Computed effects of mutations in a minibinder against a YlxR family protein

The target is a YlxR family protein from Myxococcales bacterium, and the binder is a minibinder of 63 residues.

Target sequence: MSAPIRTCVGCRQRREQASLLRMRRLGHGVVVPAERRGTGGGAHGRSAYLCPERACLERAIKRGGLSRAFAREGRVSVDGPTLWAALHESIRRRTRHYERSAVAPDLVSGYCQLLAIETAMLASGREA
Starting binder sequence: VKKISKKTRAEIDKAMKRTMKAYKKLHAAYRAKDSKKYKKAERKFKKALKKKYKKLKKAGLID

This is the structural model for those sequences.
Amino acid sequence: MSAPIRTCVGCRQRREQASLLRMRRLGHGVVVPAERRGTGGGAHGRSAYLCPERACLERAIKRGGLSRAFAREGRVSVDGPTLWAALHESIRRRTRHYERSAVAPDLVSGYCQLLAIETAMLASGREA
Amino acid sequence: VKKISKKTRAEIDKAMKRTMKAYKKLHAAYRAKDSKKYKKAERKFKKALKKKYKKLKKAGLID
């Protein structure tokens, strides 16, 4: 029953892991979305977590939160707009997977959480 | 950052909430093992999905 709690690398607030975007560092420093199954699965398969808000990404880059999150693995190479677009597409792809497969509603919390994340990301984009 | 109107954002938010509600009803029918309610909820969920994607496409947020 206890949900994992993680700290956003942008705003430093603690939130349930399932409500956050998840990122990992590739071996040459590029930060990408972390998919649950594709993380490789070691204790050193580190993830960093981010609120689904554009401002949190910008803060994490500007204030070094991403660099600190991955400091043990090495330097990070981040283009904010590119990373945001990749995070958004990862959420859309995961959402479409639920919607396209035969409806297996034993995953209702996962789908509803993805919809909430997608909605928050779209609200951030509107701030233009 | 792509800009969308206040009206368009409100329509998307509404479509997302309706989709979530429809999915929760589908889950409830599945848990109840009620095939009649399940089939009805499935049709409503698919309808909500169509509306969601129509709004997203109109807003330029998807192809």

The binding site on the target is mostly helical. Its helices contribute a largely nonpolar strip, including Leu107, Val108, Tyr111, Cys112, Leu115, Leu122 and Ala123, with the charged residues Arg92, Glu99 and Glu118 around it. Loop residues Ala102, Val103, Ala104, Arg126 and Glu127 complete the site. In the starting design, binder helix 1 lays Met16, Thr19, Met20, Tyr23, Leu26 and His27 along this strip. Binder helix 2 adds Phe45 against target Tyr111, and a group around target Glu99: Leu49, Lys52 through a salt bridge, and Tyr53 through a hydrogen bond. All structures here are computed, and each change in binding is likewise a structure prediction model's estimate from its score for the interface, not a measurement.

The first design carries H27N, in helix 1 of the binder. Predicted affinity is essentially unchanged, and the baseline stays as it was. His27 contacts target Pro105 and Val108, and its side chain hydrogen-bonds to the backbone of Pro105. Asn27 keeps only the Val108 contact. The shorter polar side chain appears to be tolerated here, even without that hydrogen bond.

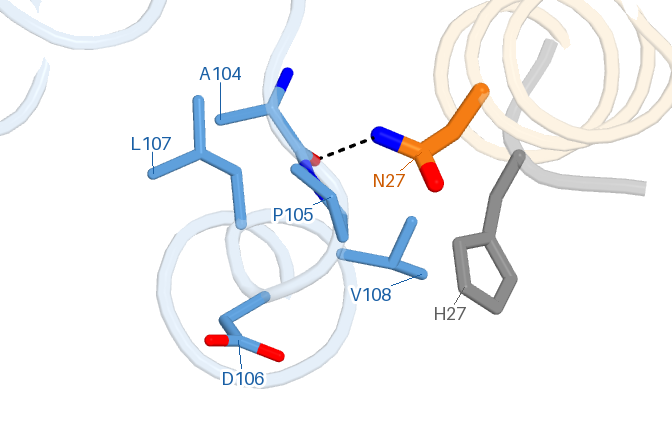
Close-up of H27N near target residues Pro105 and Val108, with the old side chain in gray, the new one in orange and the target's residues in blue. Here and below, any dashes link polar atoms that lie close in one sampled model; the text goes by what most predictions agree on, which may be fewer bonds.

The next design has Y23F, one helical turn before position 27. It leaves predicted affinity about where it was, so the baseline is kept. Both Tyr23 and Phe23 sit against target Val108 and Tyr111. The aromatic ring is common to both, which suggests that the hydroxyl group contributes little.

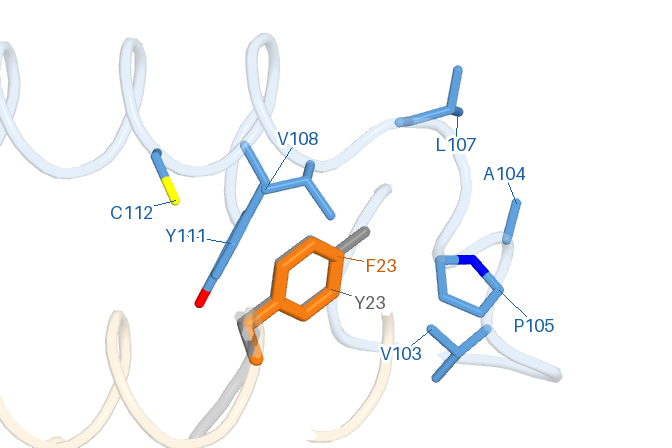
Close-up of Y23F beside target residues Val108 and Tyr111.

Two mutations come together in the following design: K2E, in the N-terminal loop, and Y23S. Predicted affinity decreases, and the baseline does not change. Lys2 makes only marginal contact with target Arg126 and Ala128, whereas Tyr23 covers Val108 and Tyr111. Neither replacement is placed with confidence. Serine is too small and polar to replace an aromatic ring on a nonpolar surface, a likely part of the loss, though the two mutations are not separated.

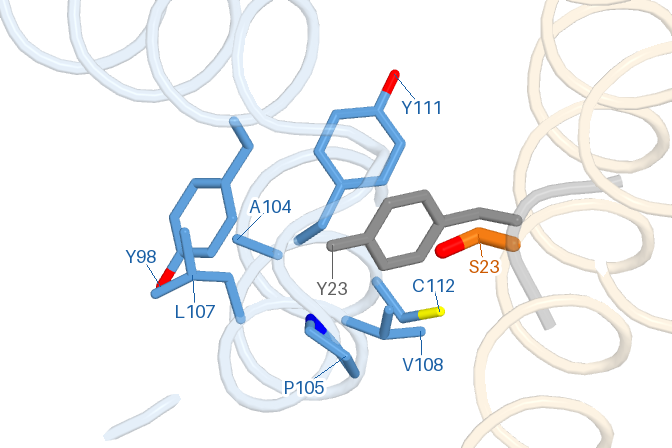
Close-up of Y23S near target residues Val108 and Tyr111.

M20F alters the middle of helix 1. The result is a decrease in predicted affinity, and the baseline is retained. Met20 rests on target Cys112 and Leu115, but the model gives no reliable placement for Phe20. Phenylalanine is also nonpolar, so lost hydrophobicity is an unlikely cause; its rigid ring may simply fit less well than methionine's flexible chain.

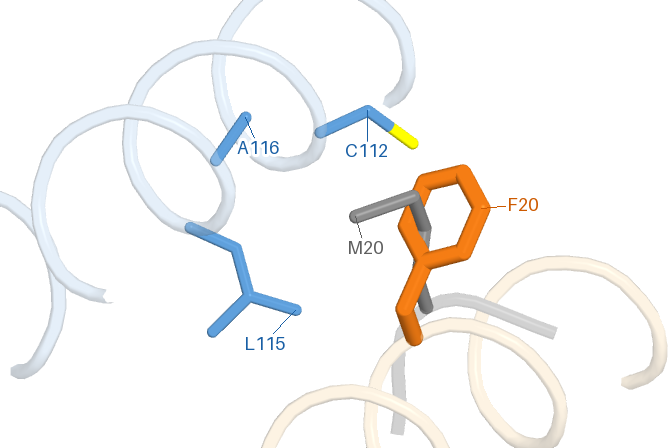
Close-up of M20F near target residues Cys112, Leu115 and Ala116.

On helix 2, L49E is tested alone. Predicted affinity decreases sharply, leaving the baseline in place. Leu49 lies against target Glu99, and Glu49 has no dependable position there. The mutation sets a negative charge beside another negative charge, so repulsion is the probable reason.

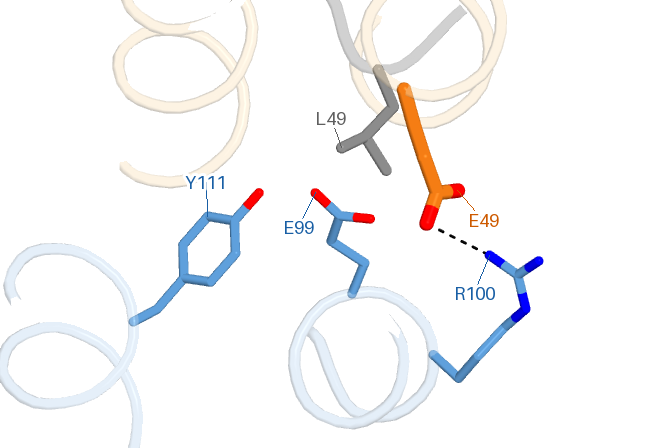
Close-up of L49E next to target residue Glu99.

A triple design combines K6Q, F45M and L56F. Its predicted affinity falls, and the baseline carries on unaltered. Lys6 has no steady contact, Leu56 only grazes target Leu122, and Phe45 sits on target Tyr111. None of the three new side chains is confidently placed. Losing the aromatic ring facing Tyr111 could contribute, but this design cannot assign the loss to one mutation.

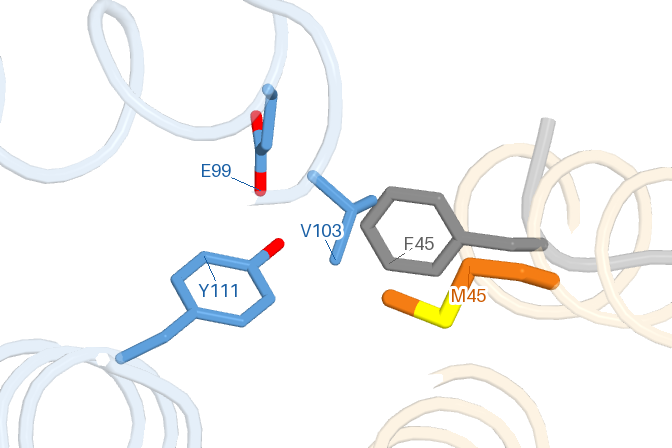
Close-up of F45M facing target residue Tyr111.

K17E, Y23F and E42D form the next design. There is no real change in predicted affinity, and the baseline remains. Positions 17 and 42 lack steady target contacts before and after. Phe23 retains Val108 and Tyr111 and also reaches target Val103 and Leu107, yet these extra contacts bring no predicted gain. As with Y23F alone, the ring seems sufficient.

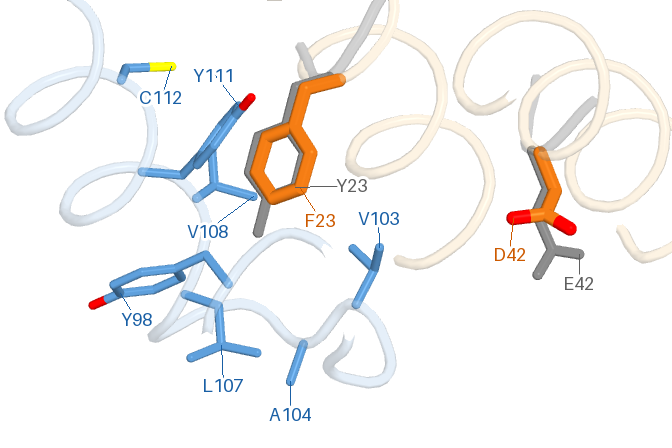
Close-up of Y23F and E42D, with target residues Val103, Leu107, Val108 and Tyr111.

L26M, also in helix 1, gives a predicted affinity close to that of the baseline, which is therefore kept. Leu26 touches target Val103, while Met26 has no steady contact. One nonpolar side chain replaces another, and the lost contact appears to matter little.

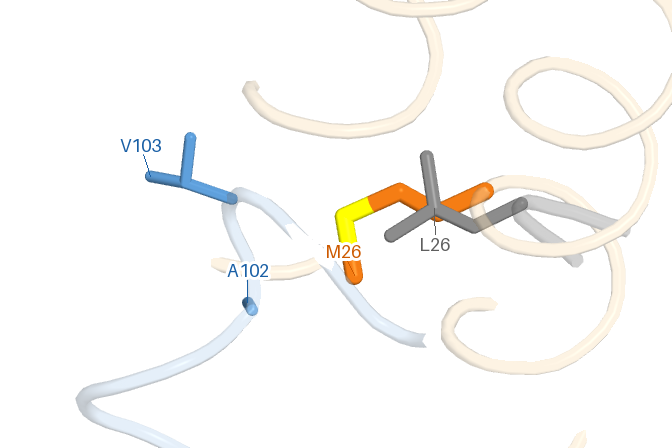
Close-up of L26M near target residues Ala102 and Val103.

The next design joins R9M, H27N and K33G. Predicted affinity increases, and this design becomes the baseline. Arg9 contacts only target Ala123, whereas Met9 spans Leu122, Ala123 and Arg126. Asn27 again keeps Val108 and gives up Pro105, and position 33, in the loop between the helices, has no steady contact either way. Since H27N alone is neutral, the gain probably involves R9M, K33G or the combination. A nonpolar side chain suits Leu122 and Ala123, but R9M is not isolated.

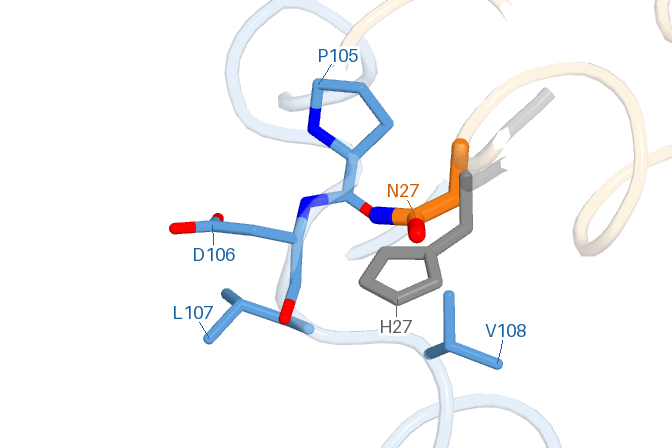
Close-up of H27N near target residues Pro105 and Val108.

From this new baseline, M9I is paired with Y30M. The outcome is a sharp decrease in predicted affinity, and the baseline holds. Ile9 keeps target Ala123 and Arg126 but loses Leu122. Met30 keeps Pro105, which Tyr30 already touches, and adds Val103 and Ala104. The contacts do not account for so large a drop, and the two mutations are not separated.

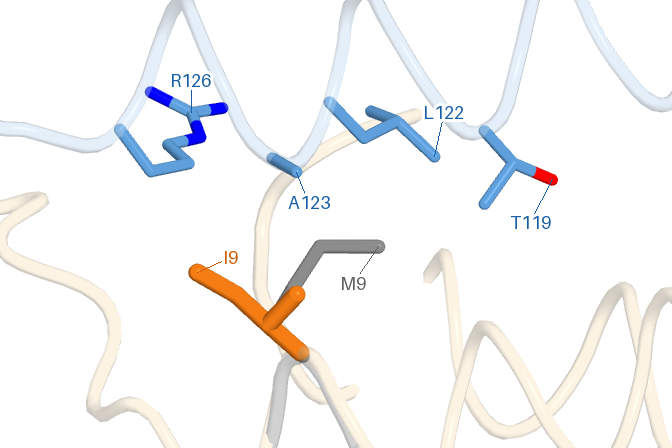
Close-up of M9I near target residues Leu122, Ala123 and Arg126.

K24I and K25N are neighboring mutations in helix 1. Together they increase predicted affinity, and both enter the baseline. Lys24 contacts target Val108 and Cys112; Ile24 retains only Cys112. Position 25 has no steady contact in either form. Exchanging a charged side chain for a nonpolar one beside Cys112 is a plausible source of the gain, although K25N cannot be excluded.

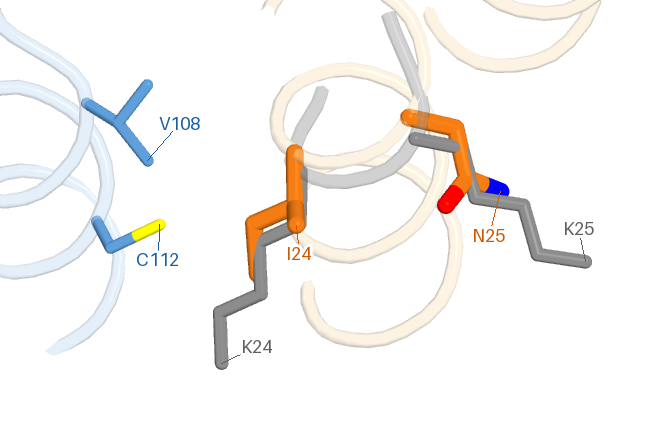
Close-up of K24I and K25N near target residues Val108 and Cys112.

The next pair is T19W, in helix 1, and Y53N, in helix 2. Predicted affinity drops steeply, and the baseline stands. Thr19 fits against target Tyr111 and Leu115, and Tyr53 both touches and hydrogen-bonds to Glu99. Neither replacement has a trustworthy position. Tryptophan is much larger than threonine, so crowding is one possible reason, but the loss of Tyr53 may matter as well.

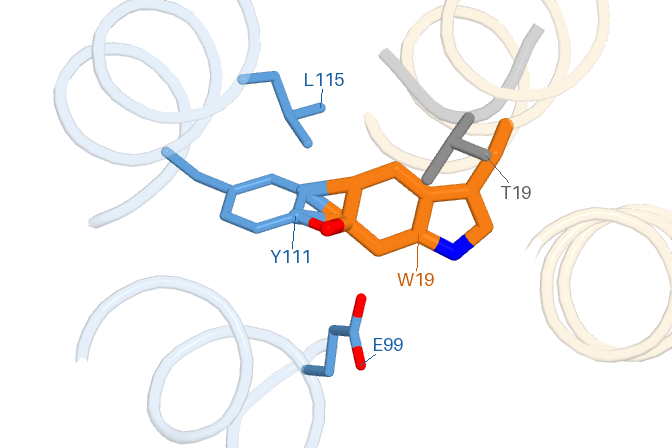
Close-up of T19W near target residues Tyr111 and Leu115.

K3S, I4L and Y38F are introduced as a set. Predicted affinity stays level, and the baseline is not replaced. Ser3 contacts target Arg126, Leu4 moves from Arg126 to Leu122, and Phe38 lies on Val103, which Tyr38 only brushes. Met9 also gains Thr119. These small rearrangements give no predicted benefit overall.

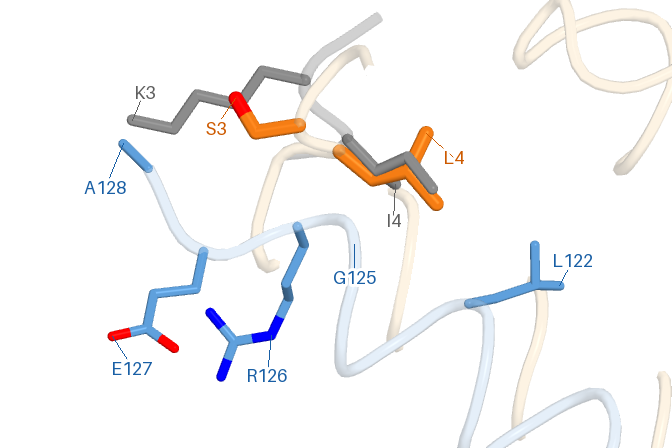
Close-up of I4L and K3S near target residues Leu122 and Arg126.

L61V lies in the C-terminal loop. With this single mutation predicted affinity increases, and the design is the new baseline. Leu61 and Val61 both contact target Leu122, so the direct contact does not explain the gain. Elsewhere, Ile4 now meets Leu122, Met9 reaches Thr119, and the side chain of Asn27 hydrogen-bonds to the backbone of Ala104. The smaller valine may allow a slightly better arrangement, but that is only an inference.

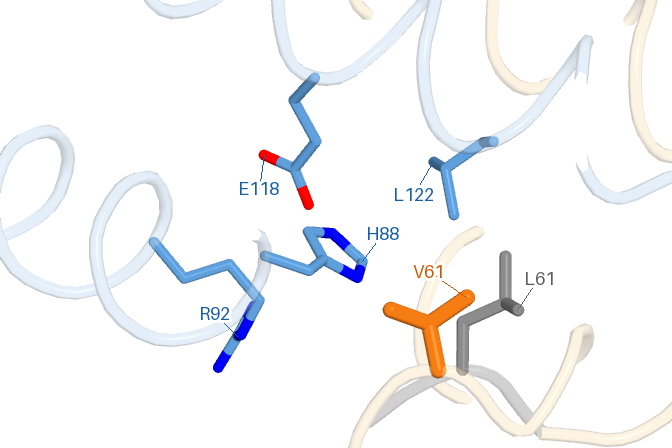
Close-up of L61V near target residue Leu122.

In helix 1, D13L is combined with M16G. Predicted affinity decreases strongly, and the baseline is unaffected. Asp13 touches target Thr119, and Met16 covers Leu115 and Glu118; both replacements lack a confident position. Glycine has no side chain to cover Leu115, which probably contributes, while the share due to D13L is unknown.

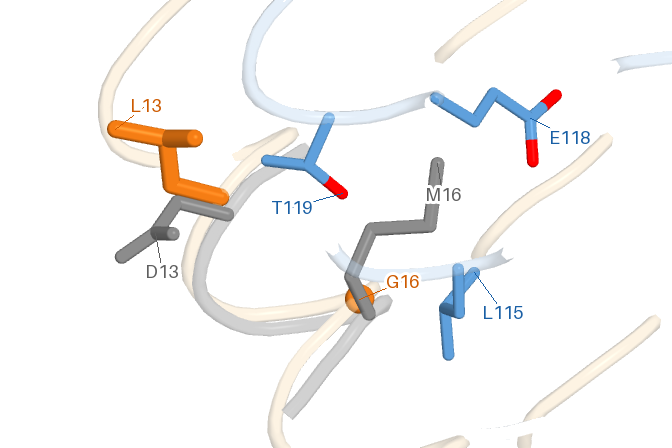
Close-up of M16G and D13L near target residues Leu115, Glu118 and Thr119.

I4E and T19F are made together. The design shows a large decrease in predicted affinity, so the baseline persists. Ile4 contacts target Leu122, and Thr19 contacts Tyr111 and Leu115. The model settles neither Glu4 nor Phe19. A charge facing nonpolar Leu122 is unfavorable, and a bulky ring at position 19 again accompanies a large loss, but the two effects remain entangled.

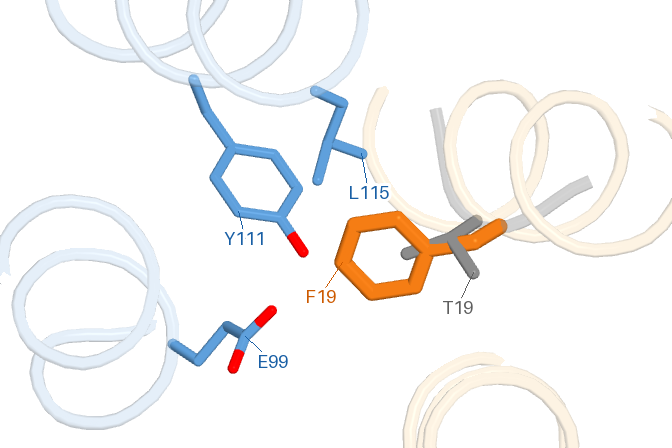
Close-up of T19F laid onto the earlier design's pose, near target residues Tyr111 and Leu115.

K6Y and Y38G affect one residue in each helix. Predicted affinity is nearly identical to the baseline, which is retained. Tyr6 settles on target Arg126, which Lys6 scarcely reaches, while Gly38 loses the faint contacts of Tyr38 with Ala102 and Val103. Any gain at one position may offset a loss at the other, or both may be minor.

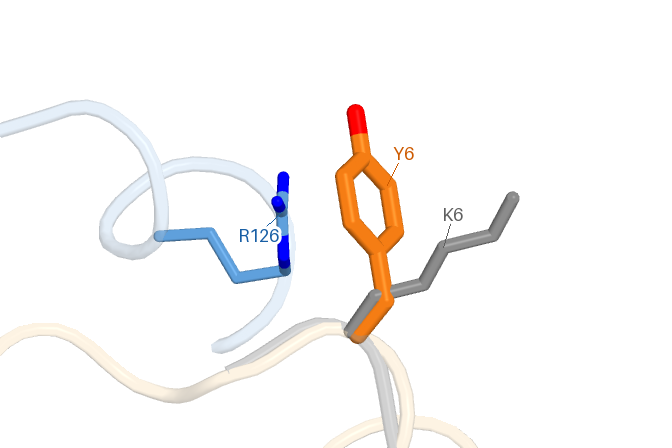
Close-up of K6Y near target residue Arg126.

The last design contains M20E, R31K and Y53F. Predicted affinity decreases, and the baseline is final. Glu20 keeps target Cys112 but loses Leu115 and Ala116. Lys31 no longer contacts Pro105, though Tyr30 does, and Phe53 loses the hydrogen bond to Glu99 and most of its contact there. A charged side chain on a nonpolar patch is a likely contributor, but the three mutations are not resolved.

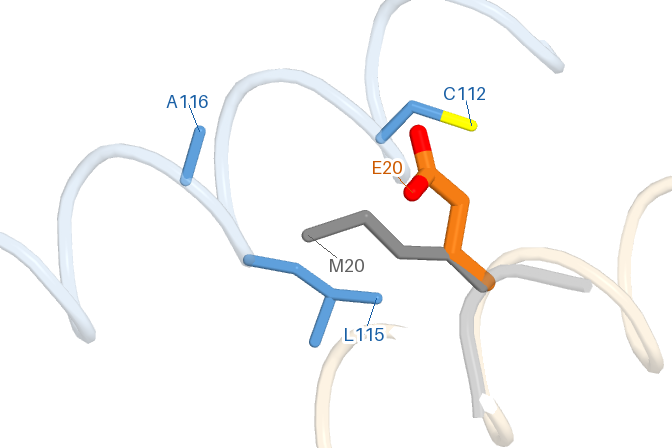
Close-up of M20E near target residues Cys112, Leu115 and Ala116.

The best design therefore carries R9M, H27N, K24I, K25N, K33G and L61V, and its predicted affinity is far higher than that of the starting design. The model is confident in this interface, but whether the protein binds in reality is unknown.

Final binder sequence: VKKISKKTMAEIDKAMKRTMKAYINLNAAYRAGDSKKYKKAERKFKKALKKKYKKLKKAGVID

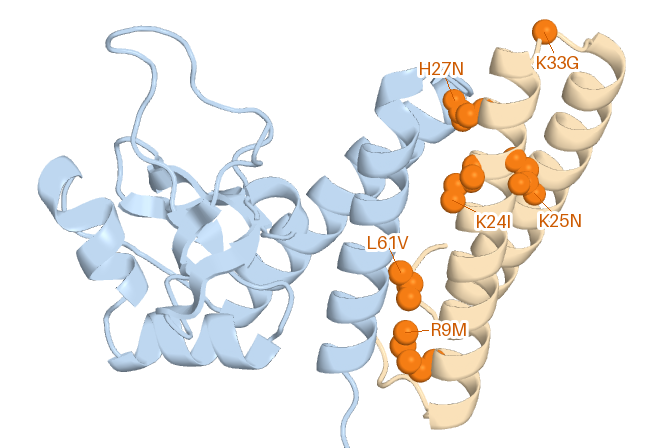
The whole final complex, with the target in pale blue, the binder in pale orange and the side chains that differ from the start as orange spheres.

Taken together, the predictions favor a binder whose first helix presents a mostly nonpolar face to the target. Position 20 favors methionine, flexible and uncharged, over Cys112, Leu115 and Ala116; phenylalanine alone is predicted to weaken binding there, and glutamate appears in a weaker combination. Position 23 needs an aromatic ring against Val108 and Tyr111, with or without the hydroxyl. Methionine at positions 9 and 16 and isoleucine at position 24 belong to the best design, though their individual effects are not isolated. Position 19 seems to suit a small side chain, since both designs with a large aromatic there fare far worse, each alongside a second mutation. Positions 26 and 27 are more forgiving.

On the second helix, target Glu99 sets the terms. Lys52 offers it a positive charge and Tyr53 a hydrogen bond, while Leu49 is best left uncharged, as a glutamate there is predicted to be very costly. Phe45 is a reasonable partner for Tyr111, though its role is untested in isolation. In the loops, valine at position 61 is favored over leucine near Leu122, and a nonpolar residue at position 4 is a sensible choice. Above all, the predictions advise against negative charge beside Glu99, and probably against charge or missing side chains over the nonpolar strip.